Minibinder design against a Pedobacter antarcticus 4'-phosphopantetheinyl transferase family protein

Target sequence: MTKIADGMSLNSPLPVWKSYAGELLSLENEVHIFKFNLKDFGNLDYREALSQAEFEKASKYHRTEDKEAFLRRRYLLKKLLGAYLQIPSNMVEFAYSVRKKPSVKGGVEFSLSHSKDYVLVALSNQAIGIDIEWIDPSFEFNDIAINHFHPEEVGLLRNSMTARSDFYTIWTRKESILKATAEGLIMAMNLFSVTPGSITRNNNVYHFQSYQTIQKYQFSLALPADLNCSFWEIRSLSFL

Starting binder sequence: MTLEEYKEALKAAVAKYPDRRDAIIAMKAIYRQAASEGVNVEAVIEMPEMDGDFRPFLDFIDDVRA

Co-folded model of the target and the binder:
Amino acid sequence: MTKIADGMSLNSPLPVWKSYAGELLSLENEVHIFKFNLKDFGNLDYREALSQAEFEKASKYHRTEDKEAFLRRRYLLKKLLGAYLQIPSNMVEFAYSVRKKPSVKGGVEFSLSHSKDYVLVALSNQAIGIDIEWIDPSFEFNDIAINHFHPEEVGLLRNSMTARSDFYTIWTRKESILKATAEGLIMAMNLFSVTPGSITRNNNVYHFQSYQTIQKYQFSLALPADLNCSFWEIRSLSFL
Amino acid sequence: MTLEEYKEALKAAVAKYPDRRDAIIAMKAIYRQAASEGVNVEAVIEMPEMDGDFRPFLDFIDDVRA
């Protein structure tokens, strides 16, 4: 076997989630990862933070559950960004790139991903991407990999004794890097490989951190430098 | 791929994967491939004939962007 071993150890040790209690946090050389469970946030005054444009987006959802989940995610995102920008949440305004990636003024970069009831928000002063997926033990992922992954990744999966875990690590890495570079809407996934612990895209080096949780979720970060990450859980709005 | 091939690939993904979350993974992969080849992937999401199973997937568009 001629494969280089770097890709064989894809996951980091489990993160330690601290309960957020209103700490003043600096993004200097740090990335902050916030975890929300939407079930903890069922009684929100959406008009406190959300604009008419966000209600219009919400109205396009077919299922009431999806509409409510969107409203909760956007509310929590604006509360968190407002805290970092030191402005009221209703003053948080998004600008959209030509690729329609949302951003805010003020030097705070963010990426959001969700799976089931969990929402992750990554914050940094540099470009960043995050992706989370629930690991479905019955998912038939081979056709997706064969048709959409880089040949190196397909080869890794074909030879793997842990192919399901490796699929979700590769998947979340690919999603995270495409979010970090704002290429996520127009770049085919088979044009690059994420099995190395870092990748060069558009003359920038990105580093992956990948985690598989006890509750069977996989998530990955794409970071432009090897930054320290701190992991925070928010269970109530008391400190936002 | 063509616009019609993209539409059929999305329908096939929904039919193949009973779990909605798995179907979304497949649809994201198909979406990215079609977009990389110049297909107007956003026009399909807004079309009435994609109603039903595709309307719940507006969520994945926001996820792909953010």
């Amino acid at each position: 076997m001629t494969k280089i071993a770097d890709g064989m150890s894809l996951n980091s040790p489990l993160p330690v989630w601290k309960s957020y209690a209103g700490e003043l946090l600096s993004l200097e050389n740090e990335v902050h990862i916030f975890k929300f469970n939407l079930k903890d946030f069922g009684n929100l005054d959406y008009r406190e933070a959300l604009s008419q444009a966000e209600f219009e987006k919400a109205s396009k959802y077919h299922r009431t559950e999806d509409k409510e989940a969107f409203l909760r995610r956007r509310y929590l995102l604006k509360k968190l960004l407002g805290a970092y920008l030191q402005i009221p949440s209703n003053m948080v305004e998004f600008a959209y790139s030509v690729r329609k990636k949302p951003s805010v003024k003020g030097g705070v970069e963010f990426s959001l991903s969700h799976s089931k009831d969990y929402v992750l928000v990554a914050l940094s002063n540099q470009a960043i991407g995050i992706d989370i997926e629930w690991i479905d033990p019955s998912f038939e992922f081979n056709d997706i990999a064969i048709n959409h992954f880089h040949p190196e990744e397909v080869g890794l999966l074909r030879n793997s004794m842990t192919a399901r875990s490796d699929f979700y690590t590769i998947w979340t890495r690919k999603e995270s890097i495409l979010k970090a570079t704002a290429e996520g809407l127009i770049m085919a996934m088979n044009l690059f490989s994420v099995t190395p612990g870092s990748i060069t895209r558009n003359n920038n080096v990105y580093h992956f951190q990948s985690y598989q949780t006890i509750q069977k979720y996989q998530f990955s970060l794409a970071l432009p430098a090897d930054l320290n990450c701190s992991f925070w859980e928010i269970r109530s709005l008391s400190f936002l | 791929m063509t616009l019609e091939e993209y539409k059929e690939a999305l329908k096939a993904a929904v039919a193949k994967y009973p779990d909605r979350r798995d179907a979304i993974i497949a649809m994201k992969a198909i979406y990215r491939q079609a977009a990389s080849e110049g297909v107007n992937v956003e026009a399909v999401i807004e079309m009435p004939e994609m109603d039903g199973d595709f309307r719940p997937f507006l969520d994945f568009i926001d996820d792909v962007r953010a």

The target site combined a hydrophobic patch (Phe139, Ile144, Trp171), nearby acids (Asp136, Asp143, Glu175), a nonpolar loop around Leu185 and basic residues such as Lys57 and Lys100. The 66-residue binder began with helix 2 across the patch and nonpolar loop, and helix 3 beside target Tyr61. All structures and binding effects here were computed rather than measured and, however plausible, remain predictions.

1. D59N removed the charge from helix 3 residue Asp59, which rested on target Tyr61. For this variant, predicted binding persisted essentially unchanged, and the starting design remained the incumbent. Asn59 hydrogen-bonded to the backbone of target Lys60 while binder Asp62 lost its hydrogen bond to target Tyr61, possibly an even trade.

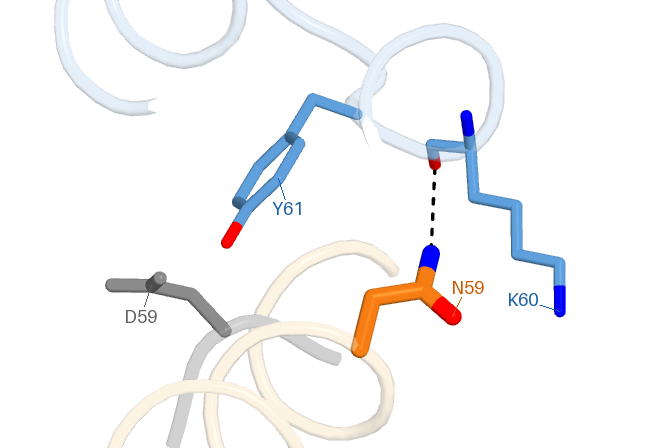
D59N near target Lys60 and Tyr61 (blue), with the old side chain (gray) overlaid on the pose of the new one (orange). Throughout, dashed lines are the polar contacts of just the one model drawn; the text follows the consensus of the predictions, so the two can differ.

2. D59E lengthened the same acid beside target Tyr61. In summary, the predicted change was neutral, and it was not kept. Glu59 still touched target Tyr61 and reached His114, but repulsion from target Asp66 may have offset any gain.

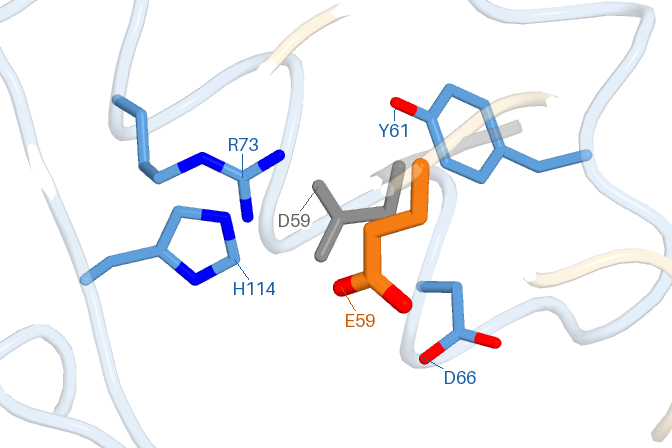
D59E with target Tyr61, Asp66, Arg73 and His114.

3. I25Q put an amide in helix 2, where Ile25 lay against target Glu133, Phe139 and Trp171. Binding with I25Q was predicted to worsen sharply. Gln25 hydrogen-bonded to target Glu133 and Trp171 and still touched Phe139, but those bonds probably could not repay the cost of stripping water from a polar group in a hydrophobic pocket.

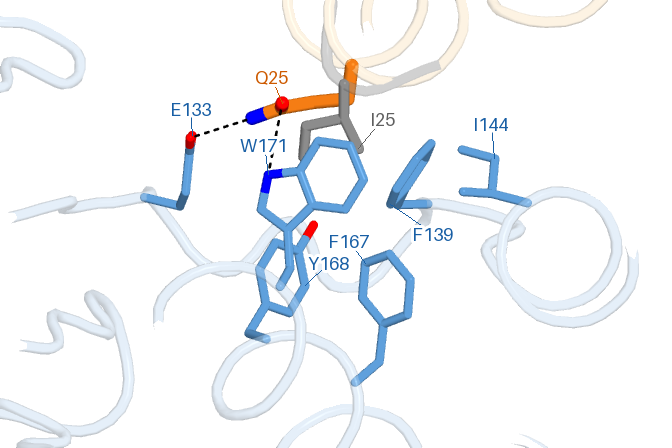
I25Q among target residues including Glu133, Phe139 and Trp171.

4. M50Q+D59N changed loop residue Met50, which had no stable target contact, and Asp59, which touched target Tyr61. Computed affinity turned out higher, and this variant became the incumbent. Asn59 lay against target Tyr61 and Asp66, while Gln50 made no lasting contact. Since D59N alone had been neutral, M50Q seemed to matter, alone or in combination, though the contacts did not explain how.

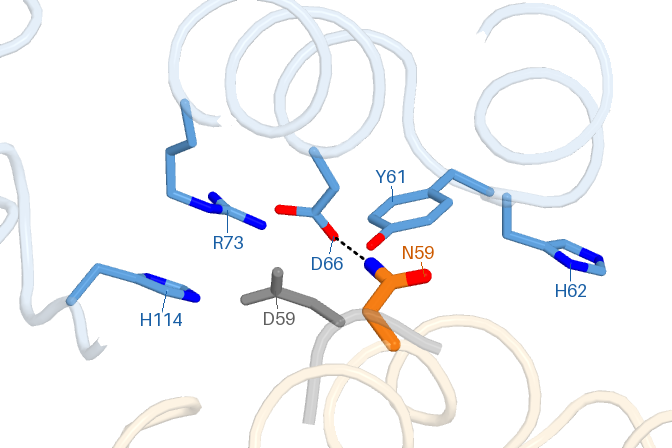
D59N with target Tyr61, His62, Asp66, Arg73 and His114.

5. Y31F removed the hydroxyl from Tyr31 in helix 2, which had no persistent target contact in the incumbent. Modelled binding resembled that of the incumbent, which was retained. Binder Phe31 and Ile61 met target Leu185, but other contacts fell away, perhaps cancelling the benefit.

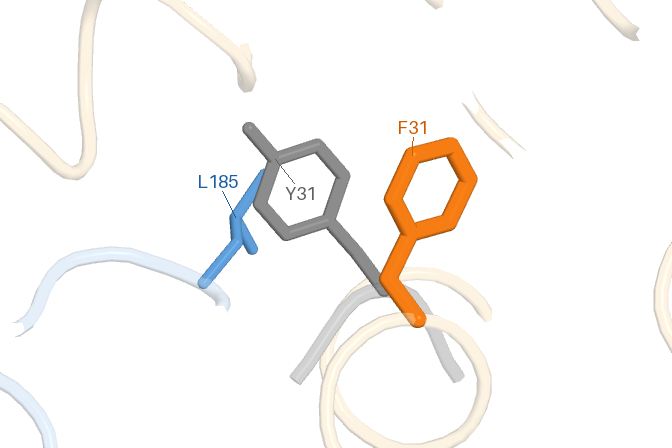
Y31F with target Leu185.

6. A26K+I30A altered helix 2, where Ala26 sat on target Ile144 and Ile30 grazed target His148. Introducing the pair greatly decreased predicted affinity. Lys26 took over the salt bridge to target Asp143 from binder Lys16, Ala30 made no stable contact, and binder Ala29 left target Trp171. Crowding by lysine or loss of the isoleucine's bulk could each have been responsible.

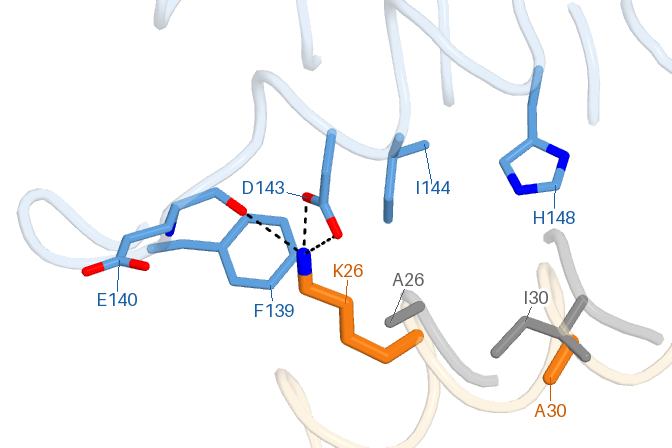
A26K+I30A with target Phe139, Glu140, Asp143, Ile144 and His148.

7. D19K+A29S changed loop residue Asp19, near the like-charged target Asp136, and helix 2 residue Ala29, against target His148 and Trp171. For this variant, binding was expected to deteriorate. Lys19 gained a salt bridge to target Asp136 and a hydrogen bond to Ser138, but Ser29 lost target Trp171. A hydroxyl at the hydrophobic patch may have outweighed the charge pairing, although neither mutation was tested alone.

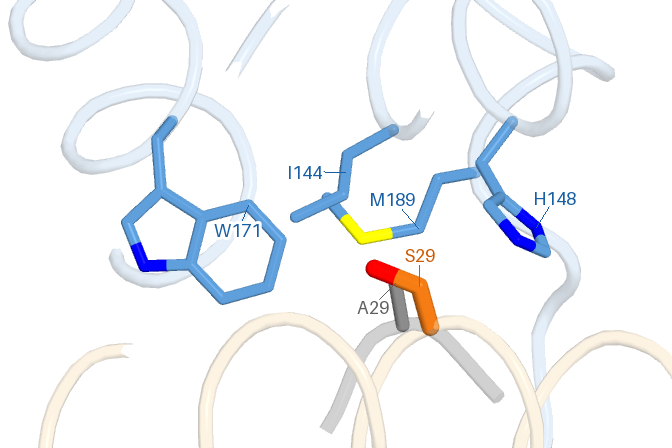
A29S with target Ile144, His148, Trp171 and Met189.

8. R21T+S36E changed opposite ends of helix 2: Arg21 touched target Lys116 and Trp134, and Ser36 touched target Met187 and Ala188. The prediction, in sum, was a setback. Thr21 kept only target Lys116, while Glu36 added target Ile186. Losing the tryptophan contact or placing a charge against the nonpolar loop might explain the result.

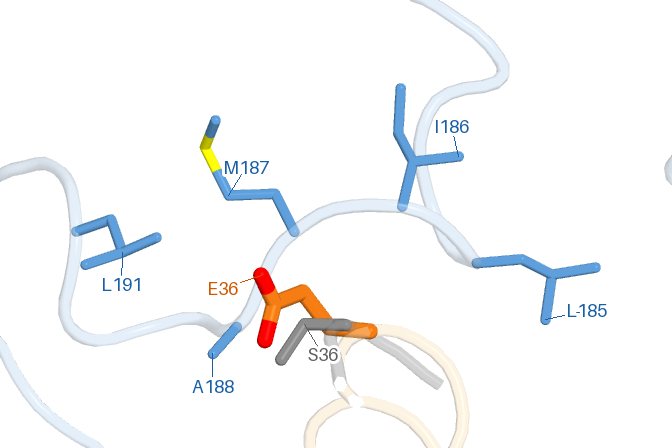
S36E with target Leu185, Ile186, Met187 and Ala188.

9. I25T placed a smaller, still branched residue at Ile25, which contacted target Glu133, Phe139 and Trp171. Modelled binding with I25T worsened. Thr25 kept both aromatic contacts but lost target Glu133. Together with I25Q, this suggested that the pocket preferred a sizeable, wholly nonpolar side chain.

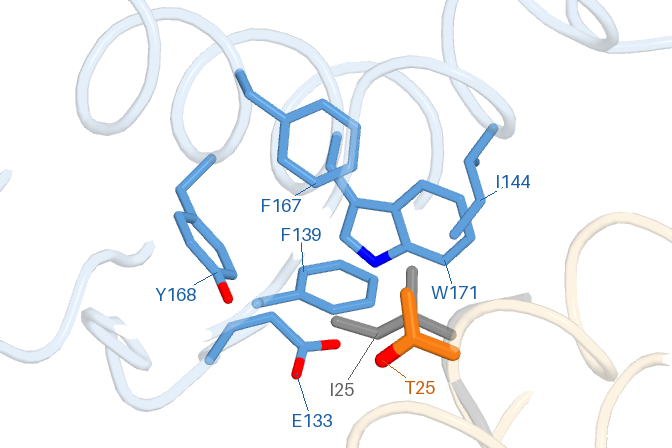
I25T among target residues including Glu133, Phe139 and Trp171.

10. Y17R+A66V replaced loop residue Tyr17, which covered target Phe139, Glu140 and Ile144, and terminal Ala66, whose backbone hydrogen-bonded to target Ser111 and Leu112. Predicted affinity came out lower. Arg17 kept the tyrosine's hydrogen bond to the target Glu140 backbone and paired with Asp143, but no longer packed against Glu140. Val66 nestled against target Pro102, Phe110 and Leu112 but lost the Leu112 hydrogen bond. Either loss could have mattered.

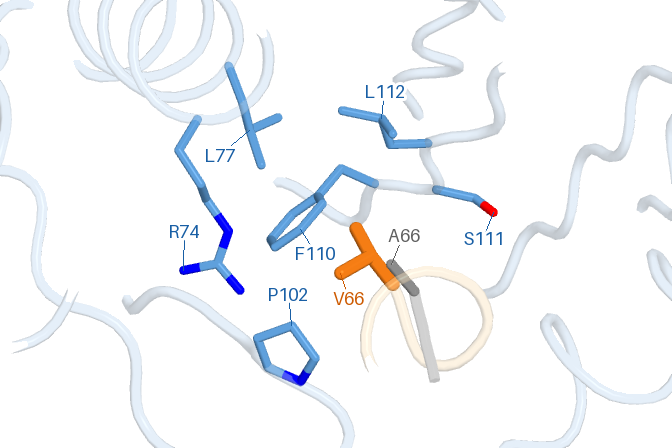
A66V among target residues including Pro102, Phe110, Ser111 and Leu112.

11. D22H replaced Asp22 in helix 2, which pressed against target Phe139 and the similarly charged Asp136. Predicted binding surpassed that of the incumbent, and D22H was carried forward with M50Q+D59N. His22 kept both contacts and hydrogen-bonded to target Asp136, plausibly turning repulsion into attraction. The pose shifted, and binder Arg21 and Lys28 gained salt bridges to target Asp136 and Glu175, respectively.

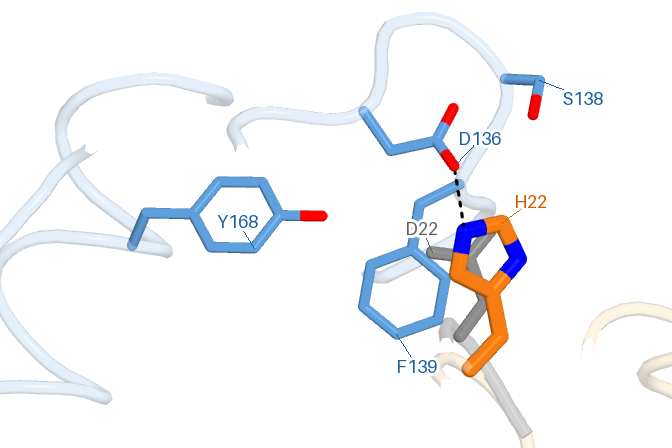
D22H with target Asp136, Ser138, Phe139 and Tyr168.

12. Y17L+F54L exchanged two aromatics for leucine: Tyr17, on target Phe139, Glu140 and Ile144, and helix 3 residue Phe54, on target His114. Introducing them decreased computed affinity steeply. Neither leucine held a target contact, the binder moved, and its His22 and Lys16 lost their bonds to target Asp136 and Asp143. One or both rings probably anchored the pose.

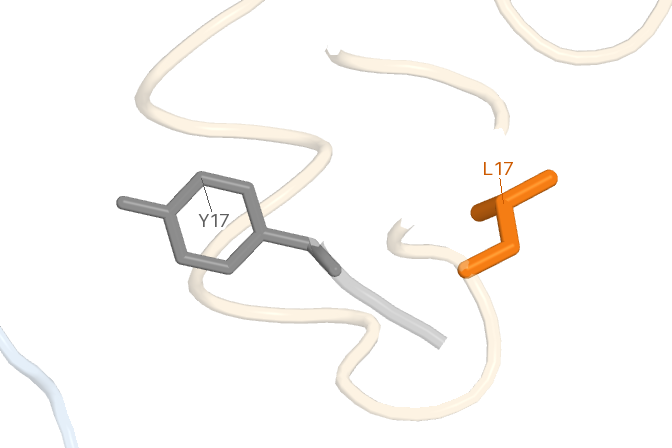
Y17L, with the old binder overlaid on the new pose and no target residue near enough to draw.

13. Q50F changed loop residue Gln50, which in the incumbent's pose lay against target Lys100, Lys101, Ala182 and Gly184 and hydrogen-bonded to the target backbone at Arg99, Lys100 and Ala182. For this variant, predicted binding deteriorated greatly. Phe50 found no stable contact, the pose changed, and binder Lys28 lost its salt bridge to target Glu175. The likely cause was that a phenyl ring could not replace the amide's hydrogen bonds.

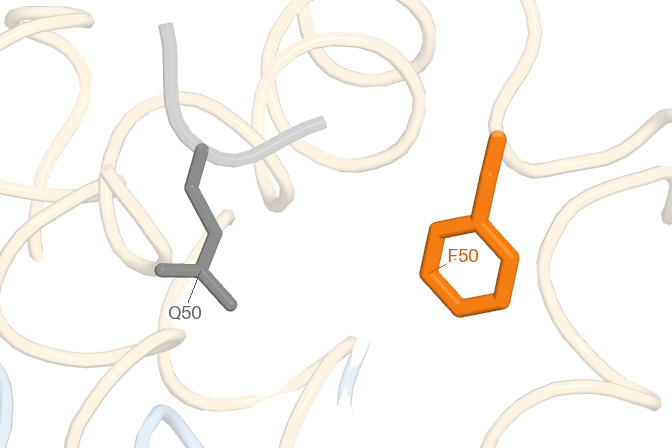
Q50F, with the old binder overlaid on the new pose and no target residue near enough to draw.

14. M47F+E49Y altered the same loop, where Met47 touched target Arg99 and Lys100, and Glu49 formed salt bridges with target Lys57 and Arg74 and a hydrogen bond with Tyr96. Overall, the computed change was neutral, and the incumbent stayed. Phe47 added target Leu185 and Ile186, while Tyr49 lay on target Lys57, Tyr96 and Lys100 without the polar bonds. Extra packing may have balanced their loss.

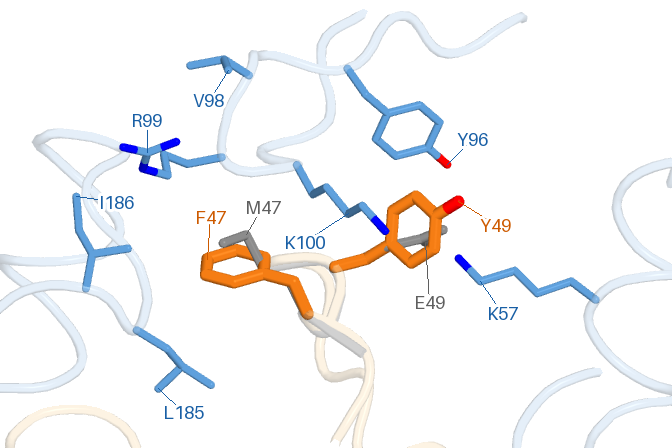
M47F+E49Y among target residues including Lys57, Tyr96, Arg99, Lys100, Leu185 and Ile186.

15. K16H+D19A replaced helix 1 residue Lys16, salt-bridged to target Asp143, and Asp19, near target Asp136. Binding with this pair was predicted to worsen severely. His16 only brushed target Asp143, Ala19 had no stable contact, and in a shifted pose binder Tyr17 let go of target Glu140. The broken salt bridge was a plausible cause, but D19A could not be excluded.

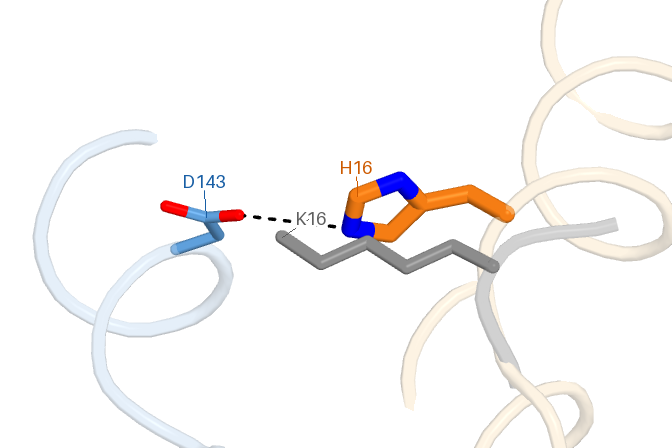
K16H with target Asp143.

The best design was D22H+M50Q+D59N, with a confidently modelled interface and far better predicted binding than the start.

Final binder sequence: MTLEEYKEALKAAVAKYPDRRHAIIAMKAIYRQAASEGVNVEAVIEMPEQDGDFRPFLNFIDDVRA

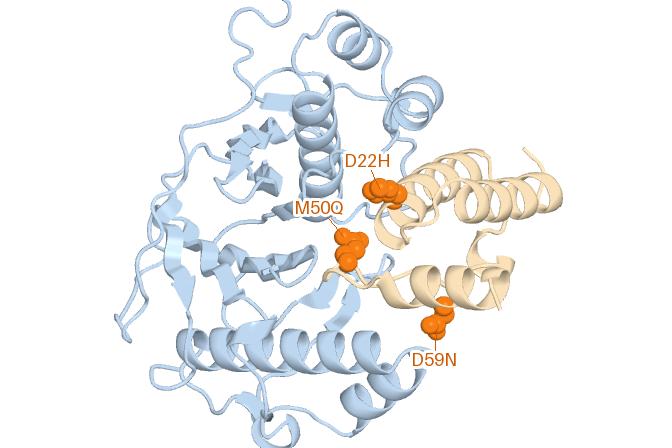
The final complex, with the target pale blue, the binder pale orange and the D22H, M50Q and D59N side chains as orange spheres.

The predictions favored a nonpolar center on helix 2, with Ile25 against target Phe139 and Trp171 and small alanines at binder positions 26 and 29. Around it, they favored partners for the target's acids: binder His22 and Arg21 for Asp136, Lys16 for Asp143, and Lys28 and Arg32 for Glu175. Binder position 50 suited an amide able to bond to the target backbone, and aromatics appeared useful at 17 and 54. The evidence was firmest at 22, 25 and 50, since the others were mutated only in pairs or not at all. Binder positions 31 and 59 tolerated conservative changes. The predictions argued against polar residues at 25, phenylalanine at 50, an acid at 22, and removing the rings at 17 and 54 together.